A tryptophan on a surface loop is the landmark of this site: a broad, flat aromatic side chain for a binder to cover. The target is the NADPH-dependent FMN reductase-like domain-containing protein from Actinomycetaceae, and the binder is a three-helix miniprotein of 64 residues. Both the structures and the outcomes on this page are computed: a structure prediction model's score for the interface settles each comparison, and nothing here is measured in an assay.

Target sequence: MTKIGIVVGSVREGRVGDQIGNWILEQARANHPEAEFTVIDLKDYDLPMFDGPVAPMVLGGKYDNDAVTAWAKALDEQDGFIFVTSEYNHTIPGAFKNAVDSISPELIGKAVAFVGYSWDGAIRAVEQWRTLSAQFDMYDIRAQLALTFPMDFEGTDTFAPNERRTDELEALLSRLIEVSAKLAA

Starting binder sequence: SHNKYTKEEQAKMMENMRRIFPQLGLGGEAFAEFAEWFAENADPEGIFRLIEEKVDELVAAAAQ

This is the structural model for those sequences.
Amino acid sequence: MTKIGIVVGSVREGRVGDQIGNWILEQARANHPEAEFTVIDLKDYDLPMFDGPVAPMVLGGKYDNDAVTAWAKALDEQDGFIFVTSEYNHTIPGAFKNAVDSISPELIGKAVAFVGYSWDGAIRAVEQWRTLSAQFDMYDIRAQLALTFPMDFEGTDTFAPNERRTDELEALLSRLIEVSAKLAA
Amino acid sequence: SHNKYTKEEQAKMMENMRRIFPQLGLGGEAFAEFAEWFAENADPEGIFRLIEEKVDELVAAAAQ
Repeated sequence: MTKIGIVVGSVREGRVGDQIGNWILEQARANHPEAEFTVIDLKDYDLPMFDGPVAPMVLGGKYDNDAVTAWAKALDEQDGFIFVTSEYNHTIPGAFKNAVDSISPELIGKAVAFVGYSWDGAIRAVEQWRTLSAQFDMYDIRAQLALTFPMDFEGTDTFAPNERRTDELEALLSRLIEVSAKLAA
Repeated sequence: SHNKYTKEEQAKMMENMRRIFPQLGLGGEAFAEFAEWFAENADPEGIFRLIEEKVDELVAAAAQ
């Protein structure tokens, strides 16, 4: 059974990424019983700033920090990912970047799709994520969601997706599951 | 398509912006200016980037 991790990459007070992650989970489970979906919430791991003397690739999936080890294990168990990402200062949020910088083999060769949210749907941050994905030899899924404060929220703190997002998410899920299953085989 | 968002979606966007403005410390005059600007710029490609820029401008003006 193909395993997909829905990674919620925000840790700040008042974050909305968890609402988005839960919305993805609900549709994914309803429409895709052939796959297993897990929300992986970065806030649960309290990761330290990466400060190791060597690139994580050199460590072979063994880490000297319990939080990093738990984070790495959660990612390693997945066949593919959805990264739910905001955009801070037009690029990848620092905490999410640090989390990815802390590990290596757990992402290598796996598929990833992006669900961005911001004023313009985090499209700038997602372009940086696609560059990062190539470094991990990942297959980045072309379909993405660009969730915007004007269209997909009530105020800035309550996720209320436009009805068009249901079909967009379905297209993303179908392709991600297909590619993830092929890469795991 | 020629038009990425429907008129109904644009109206919903405007209602959502009305809820957002107080959260940014912006009052009715700023919203009226935004609404007028939006009507003149409705449905260009990249409208959400332009919305972000206009909101930043209004926030900066309100801070003076």

The tryptophan is target Trp119. Beside it lies a mostly greasy strip, Phe149, Pro150 and Met151, followed by a loop from Phe153 to Thr156 that offers backbone groups for hydrogen bonding. Two target arginines, Arg124 and Arg164, add positive charge, while Glu87 and Asp120 add negative charge.

In the starting model, helix 1 of the binder lays Met13, Met17, Ile20 and Leu24 over the greasy surface. Its Glu9 pairs with target Arg164, and its Asn16 and Gln23 hydrogen-bond to the loop. Helix 3 adds Phe48, Ile51 and Val55, plus Glu52, which pairs with target Arg124. Helix 2 makes no steady contact. Below, "the baseline" is the best design so far, and each mutant is built from it.

## p.Glu9Pro, p.Asn16Ile, p.Leu24Glu, p.Glu52Ser

With p.Glu9Pro, p.Asn16Ile, p.Leu24Glu and p.Glu52Ser in place, binding to the target is predicted to be much weaker than for the baseline, which stays as it is. In the baseline, Glu9 and Glu52 form salt bridges with target Arg164 and Arg124, Asn16 hydrogen-bonds to the backbone of Phe153, and Leu24 packs against Trp119. The model cannot place this mutant reliably, so its new contacts cannot be read. A likely factor is charge: both arginines lose their acidic partners. The four replacements come together, so none can be blamed alone.

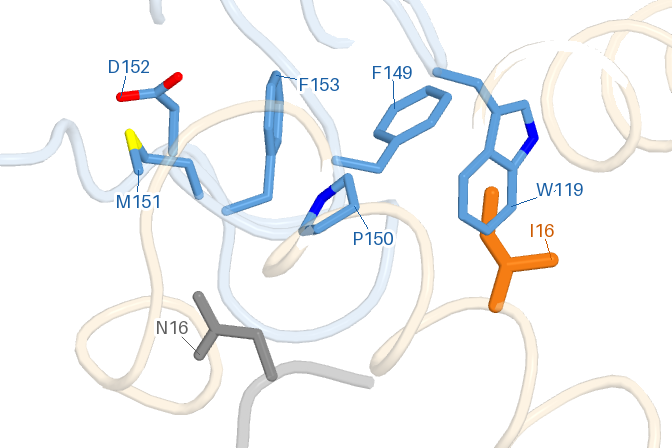
p.Asn16Ile, laid onto the earlier design's pose, with target residues Trp119, Phe149, Pro150, Met151, Asp152 and Phe153; the old side chain is gray, the new one orange and the target blue. In every panel, a dashed line is a polar contact in that particular model; the discussion ignores those that don't recur across predictions.

## p.Met13Tyr

Scoring p.Met13Tyr suggests much poorer binding to the target, and the baseline is kept. Met13 sits in helix 1 and packs on target Pro150 and Met151. With tyrosine there, the model no longer settles on a trustworthy placement, so the fate of those contacts is unknown. Size is a plausible reason: a bulky, rigid ring may not fit where a slim, flexible methionine does.

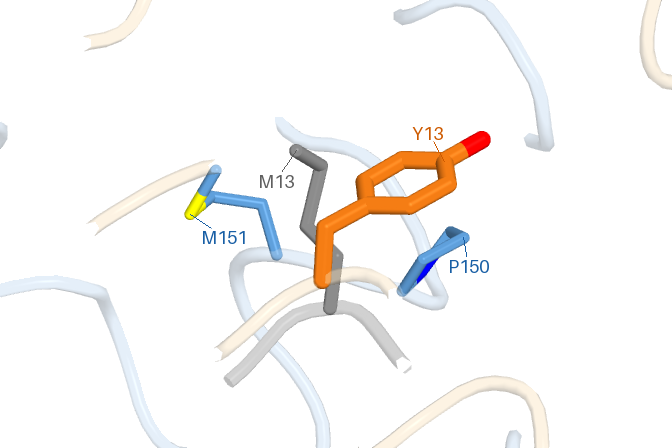
p.Met13Tyr beside target residues Pro150 and Met151.

## p.Asn3Gly, p.Lys4Ile, p.Gly46Asn, p.Phe48Pro

As for p.Asn3Gly, p.Lys4Ile, p.Gly46Asn and p.Phe48Pro, the binder is predicted to end up binding better, and this mutant becomes the new baseline. Residues 3 and 46 are in loops and touch nothing steadily before or after, while residue 4 stays at the fringe of target Arg164. The visible change is at the start of helix 3. Phe48 packs on target Asp120, Thr148, Pro150 and Met151; Pro48 keeps only Asp120 and Thr148. Contacts shrink while the prediction improves, so they do not explain the gain, and it cannot be assigned to any one replacement.

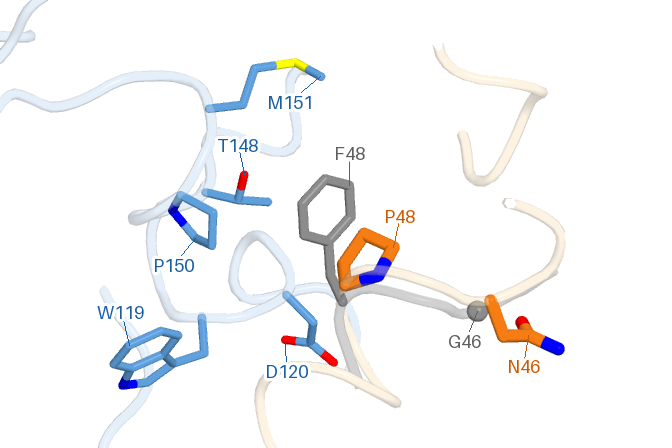
p.Phe48Pro and p.Gly46Asn near target residues Trp119, Asp120, Thr148, Pro150 and Met151.

## p.Glu45Pro

The binder carrying p.Glu45Pro is likely on par with the baseline, by prediction, so the baseline does not change. Residue 45 lies in the loop before helix 3 and has no steady target contact as glutamate or as proline. Nearby, binder Arg49 gains a salt bridge with target Asp120. That pairing makes chemical sense, but it brings no visible overall benefit here.

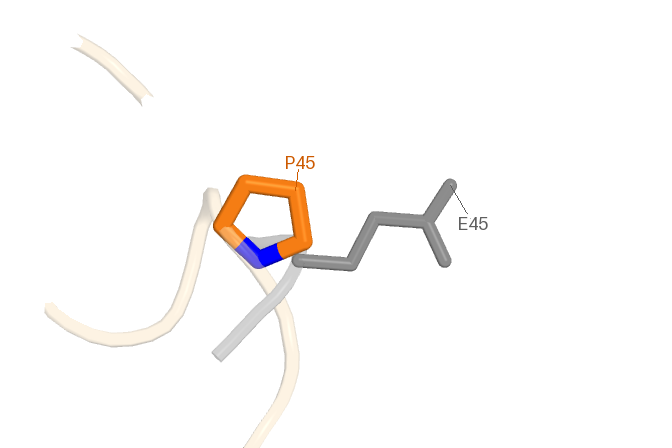
p.Glu45Pro in the binder loop, with no target residue close enough to be drawn.

## p.Arg18Gly

After p.Arg18Gly, the predicted affinity for the target is about the same, and the baseline stays. Arg18 belongs to helix 1 but makes no steady contact with the target, and neither does Gly18. The simplest reading is that this side chain contributes little to the interface, so removing its size and charge costs little.

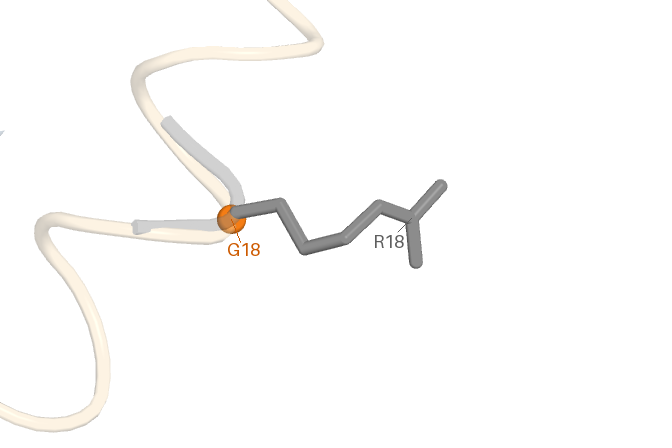
p.Arg18Gly on helix 1, with no target residue close enough to be drawn.

## p.Glu52Thr

All told, the p.Glu52Thr mutant is predicted to bind the target more weakly, and the baseline is retained. Glu52, in helix 3, packs on target Trp119 and forms a salt bridge with Arg124, though it also sits near the like charges of Glu87 and Asp120. Thr52 still packs on Trp119 but has no charge to offer Arg124, and neighboring Ile51 loses its own contact with Trp119. The lost salt bridge probably outweighs any relief from the nearby acids.

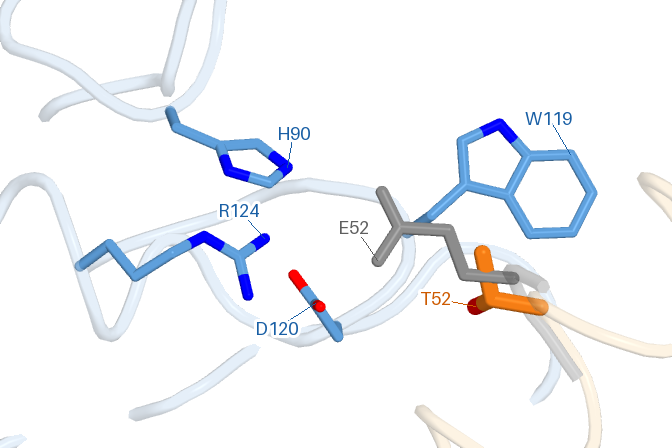
p.Glu52Thr with target residues His90, Trp119, Asp120 and Arg124.

## p.Lys12Glu, p.Met17Arg, p.Leu24Lys, p.Val55Asn

With p.Lys12Glu, p.Met17Arg, p.Leu24Lys and p.Val55Asn in place, binding to the target is predicted to be much weaker than for the baseline, which remains. Met17, Leu24 and Val55 all pack on target Trp119, and Met17 also reaches Pro150; Lys12 only grazes Pro150. The mutant gets no dependable placement, so no new contacts can be described. Swapping three greasy side chains around a tryptophan for charged or polar ones is a likely cause, though their separate shares are unknown.

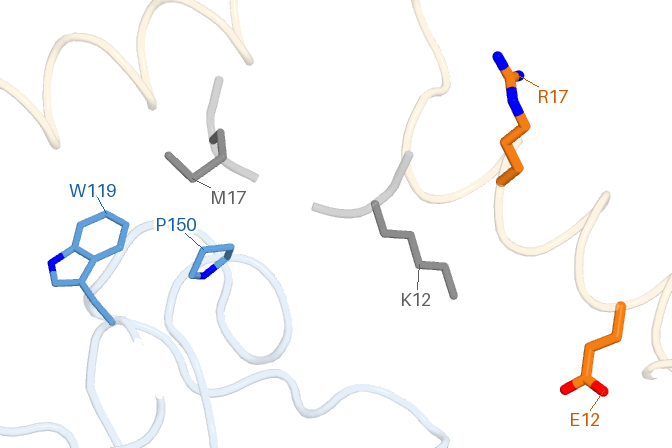
p.Met17Arg and p.Lys12Glu, laid onto the earlier design's pose, with target residues Trp119 and Pro150.

## p.Pro44Asp

Scoring p.Pro44Asp suggests much better binding to the target, and this mutant becomes the new baseline. Residue 44 is in the loop leading to helix 3, and it has no steady target contact either as proline or as aspartate. Its own contacts therefore do not explain the large gain. An indirect effect on the binder's shape is possible, but the model does not establish one.

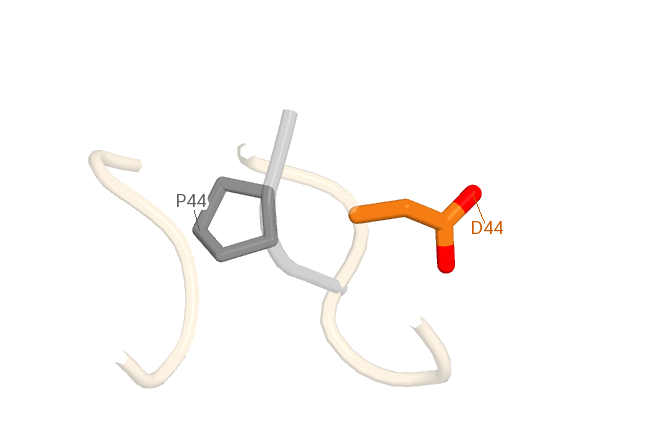
p.Pro44Asp in the loop before helix 3, with no target residue close enough to be drawn.

## p.Tyr5Met

As for p.Tyr5Met, the binder is predicted to end up binding about as well as before, so the baseline carries on. Tyr5, in the loop ahead of helix 1, packs on target Met151 and Arg164; Met5 keeps Met151 and lets go of Arg164. Elsewhere, Glu9 gains packing on Asn162 and Asn16 a hydrogen bond to the backbone of Pro150, while Gln23 loses Gly155 and Ile51 loses Pro150. Another greasy side chain seems to serve against Met151, with small gains and losses around it.

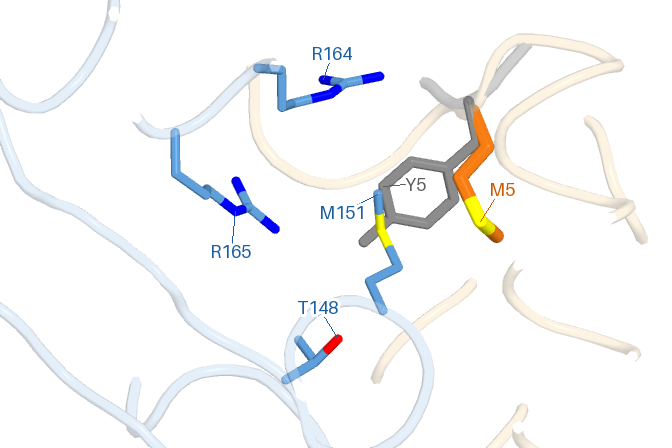
p.Tyr5Met near target residues Thr148, Met151, Arg164 and Arg165.

## p.Leu24Ala

The binder carrying p.Leu24Ala is likely looser than the baseline, by prediction, and is not carried forward. Leu24 lies toward the end of helix 1 and packs on target Trp119. Ala24 makes no steady contact, and nearby Gln23 also loses its packing on Gly155. Alanine is probably too short to cover the tryptophan.

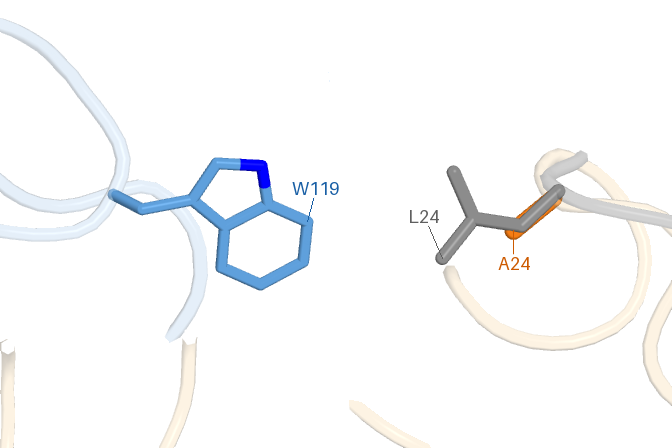
p.Leu24Ala with target residue Trp119.

## p.Tyr5Phe, p.Asn16Tyr, p.Met17Ile, p.Ile20Lys

After p.Tyr5Phe, p.Asn16Tyr, p.Met17Ile and p.Ile20Lys, the predicted affinity for the target is much lower, and the baseline stands. In this baseline, Asn16 hydrogen-bonds to the backbone of target Phe149, Phe153 and Gly155 and packs on Glu154. Ile20 packs on Trp119, Phe149, Gly155 and Thr156, Met17 on Trp119 and Pro150, and Tyr5 on Met151 and Arg164. The mutant's pose is too uncertain to show what replaces these contacts. Added bulk at 16 and added charge at 20 are both suspects, but this combination cannot separate them.

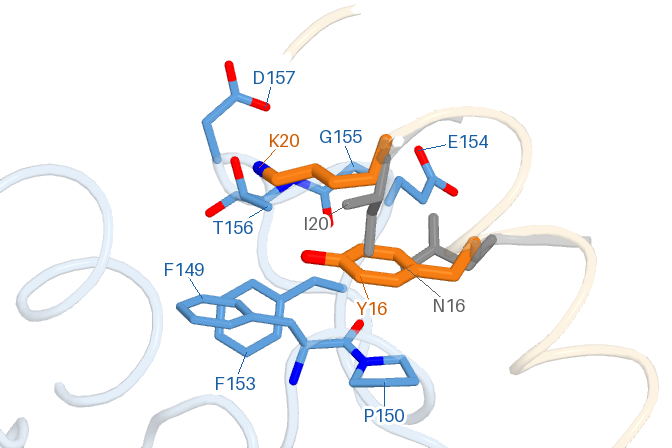
p.Asn16Tyr and p.Ile20Lys, laid onto the earlier design's pose, with target residues Phe149, Pro150, Phe153, Glu154, Gly155, Thr156 and Asp157.

## p.Arg49Asn

All told, the p.Arg49Asn mutant is predicted to bind the target more weakly, leaving the baseline in place. Arg49, in helix 3, lies at the edge of target Asp120 and Arg124 without firm contact. Asn49 gains a hydrogen bond to Arg124, yet the prediction still falls. Losing a positive charge near Asp120 may matter more than gaining that bond.

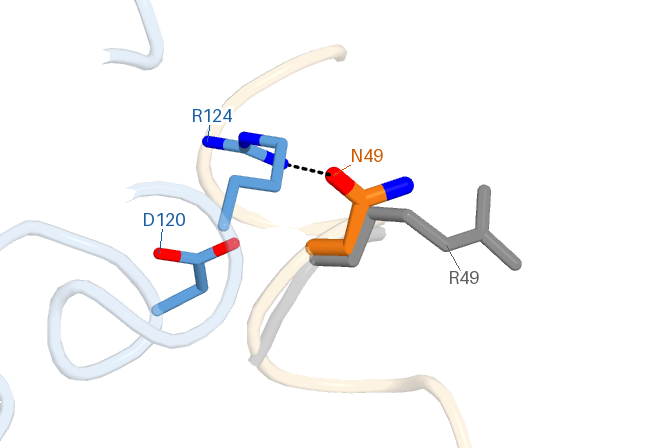
p.Arg49Asn between target residues Asp120 and Arg124.

## p.Ile4Val, p.Arg18Ala, p.Trp37Phe, p.Pro48Phe

With p.Ile4Val, p.Arg18Ala, p.Trp37Phe and p.Pro48Phe in place, binding to the target is predicted to be about the same as for the baseline, which is kept. Phe48 regains packing on target Thr148, Pro150 and Met151 in addition to the Asp120 contact that Pro48 has. Meanwhile, the backbone of residue 4 loses its hydrogen bond to Arg164, and residues 18 and 37 touch nothing steadily in either version. The wider aromatic contact brings no net gain in this company, though the other replacements could be masking an effect.

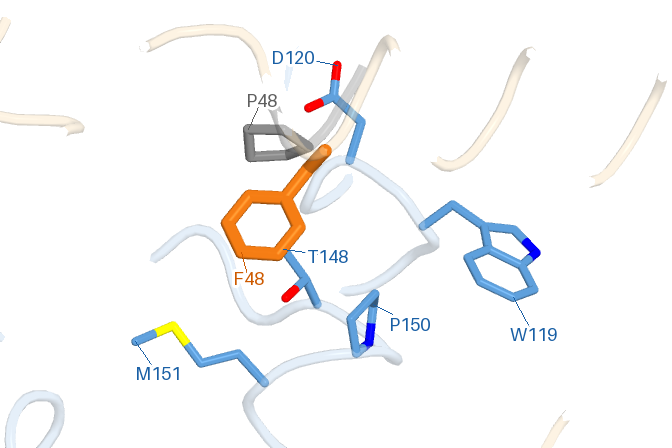
p.Pro48Phe with target residues Trp119, Asp120, Thr148, Pro150 and Met151.

## p.Glu9Asp

Scoring p.Glu9Asp suggests essentially unchanged binding to the target, and the baseline remains. Glu9, in helix 1, packs on target Met151 and forms a salt bridge with Arg164. Asp9 keeps both and adds a hydrogen bond to Asn162, while Gln23 loses its packing on Gly155. The retained negative charge probably explains why the shorter acid serves as well.

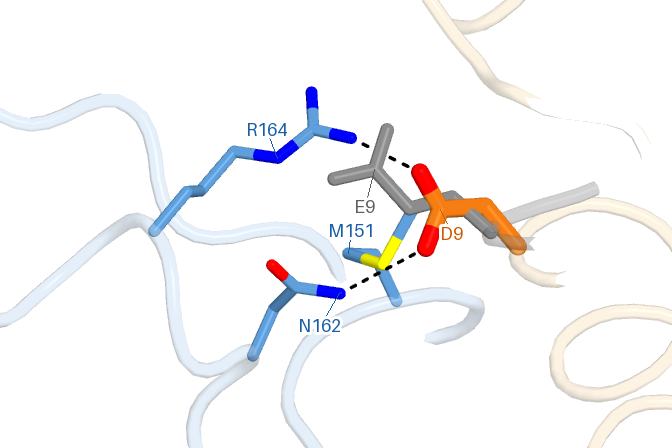
p.Glu9Asp near target residues Met151, Asn162 and Arg164.

## p.Ile20Lys

As for p.Ile20Lys, the binder is predicted to end up binding worse, so the baseline is unchanged. Ile20 packs on target Trp119, Phe149, Gly155 and Thr156. Lys20 keeps Phe149 and Gly155 and hydrogen-bonds to the backbone of Phe149, Phe153 and Gly155, but it drops Trp119 and Thr156. Asn16 also swaps its bonds to Phe149 and Gly155 for bonds to Pro150 and Met151. The new polar contacts apparently do not repay the loss of greasy cover on the tryptophan.

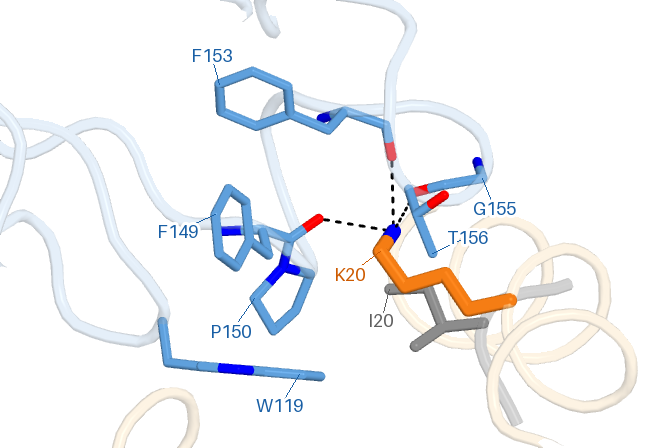
p.Ile20Lys with target residues Trp119, Phe149, Pro150, Phe153, Gly155 and Thr156.

## p.Asn16Tyr

The binder carrying p.Asn16Tyr is likely much looser than the baseline, by prediction, and is set aside. Tyr16 touches more of the target than Asn16 does, packing on Trp119, Phe149, Pro150, Phe153, Glu154 and Gly155, but it retains only the hydrogen bond to the backbone of Gly155. Met17 loses Pro150, and Ile20 loses Trp119 and Phe149. The large ring probably crowds out its neighbors. More contact is not automatically better contact.

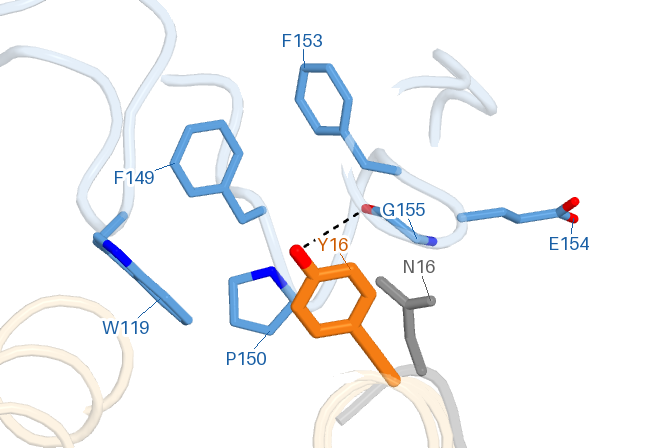
p.Asn16Tyr with target residues Trp119, Phe149, Pro150, Phe153, Glu154 and Gly155.

## p.Pro22Lys

After p.Pro22Lys, the predicted affinity for the target is higher, and this mutant becomes the new baseline. Residue 22, late in helix 1, has no steady target contact before or after. Nearby, Leu24 loses its packing on Trp119, and Glu52 is no longer close to the like charge of Glu87. Easing that repulsion could help, but the contacts do not clearly account for the gain.

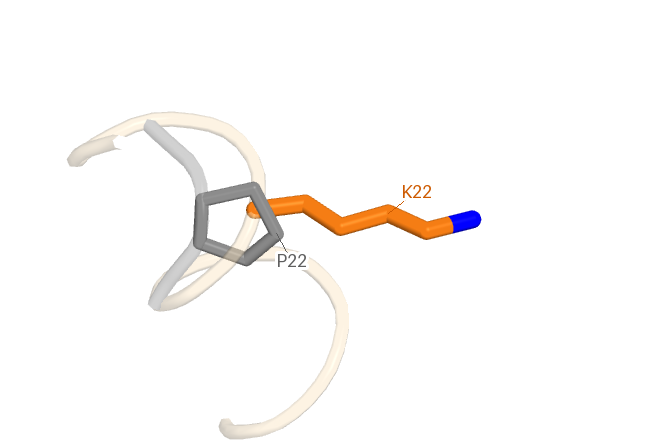
p.Pro22Lys on helix 1, with no target residue close enough to be drawn.

## p.Tyr5Val, p.Arg49Asp, p.Ile51Leu, p.Glu52Gln

All told, the mutant with p.Tyr5Val, p.Arg49Asp, p.Ile51Leu and p.Glu52Gln is predicted to bind the target much more weakly, and the baseline stays. Val5 still packs on target Met151, and Gln52 on Trp119, but Gln52 has no salt bridge with Arg124. Asp49 forms one instead, at the price of a like charge near Asp120. Leu51 only grazes Trp119 and Pro150, where Ile51 packs firmly. Misplaced charge in helix 3 is a reasonable suspect, though the replacements are not separated.

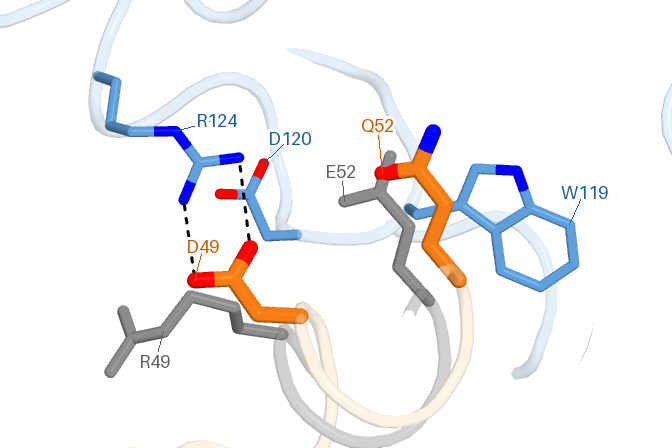
p.Glu52Gln and p.Arg49Asp with target residues Trp119, Asp120 and Arg124.

## The best design

The best design is the p.Pro22Lys mutant, which also carries p.Asn3Gly, p.Lys4Ile, p.Pro44Asp, p.Gly46Asn and p.Phe48Pro. It is predicted to bind much more strongly than the starting design.

Final binder sequence: SHGIYTKEEQAKMMENMRRIFKQLGLGGEAFAEFAEWFAENADDENIPRLIEEKVDELVAAAAQ

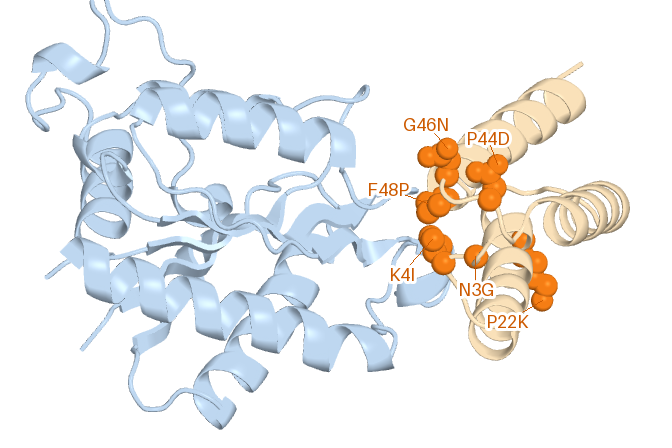
The whole final complex, with the target in pale blue, the binder in pale orange and the side chains that differ from the start as orange spheres.

## What this target wants from a binder

The predictions favor greasy side chains from helices 1 and 3 over target Trp119 and the Phe149 to Met151 strip. Ile20 is the clearest case, since lysine alone weakens the prediction. Met13 also looks particular, as tyrosine fares badly there. Met17, Ile51 and Val55 fit the same picture but are changed only in combinations. Leu24 is better than alanine in one baseline, yet the best design does without its contact with Trp119.

Position 16 favors a compact polar side chain that can bond to the loop backbone: tyrosine is strongly disfavored, and isoleucine appears only in a failing combination. An acid suits position 9, facing Arg164, where aspartate does as well as glutamate. Glutamate suits position 52, facing Arg124, and threonine there is worse. Arginine is favored over asparagine at 49, near Asp120.

Other positions are more forgiving. Tyr5 can become methionine, and residue 18 tolerates glycine. Proline and phenylalanine both appear at 48 in well-predicted designs, though never tested alone. Asp44 and Lys22 help without touching the target, so positions outside the interface deserve attention too. What the predictions warn against is polar or charged replacements over the tryptophan, bulk at positions 13 and 16, and the loss of the acid that faces Arg124.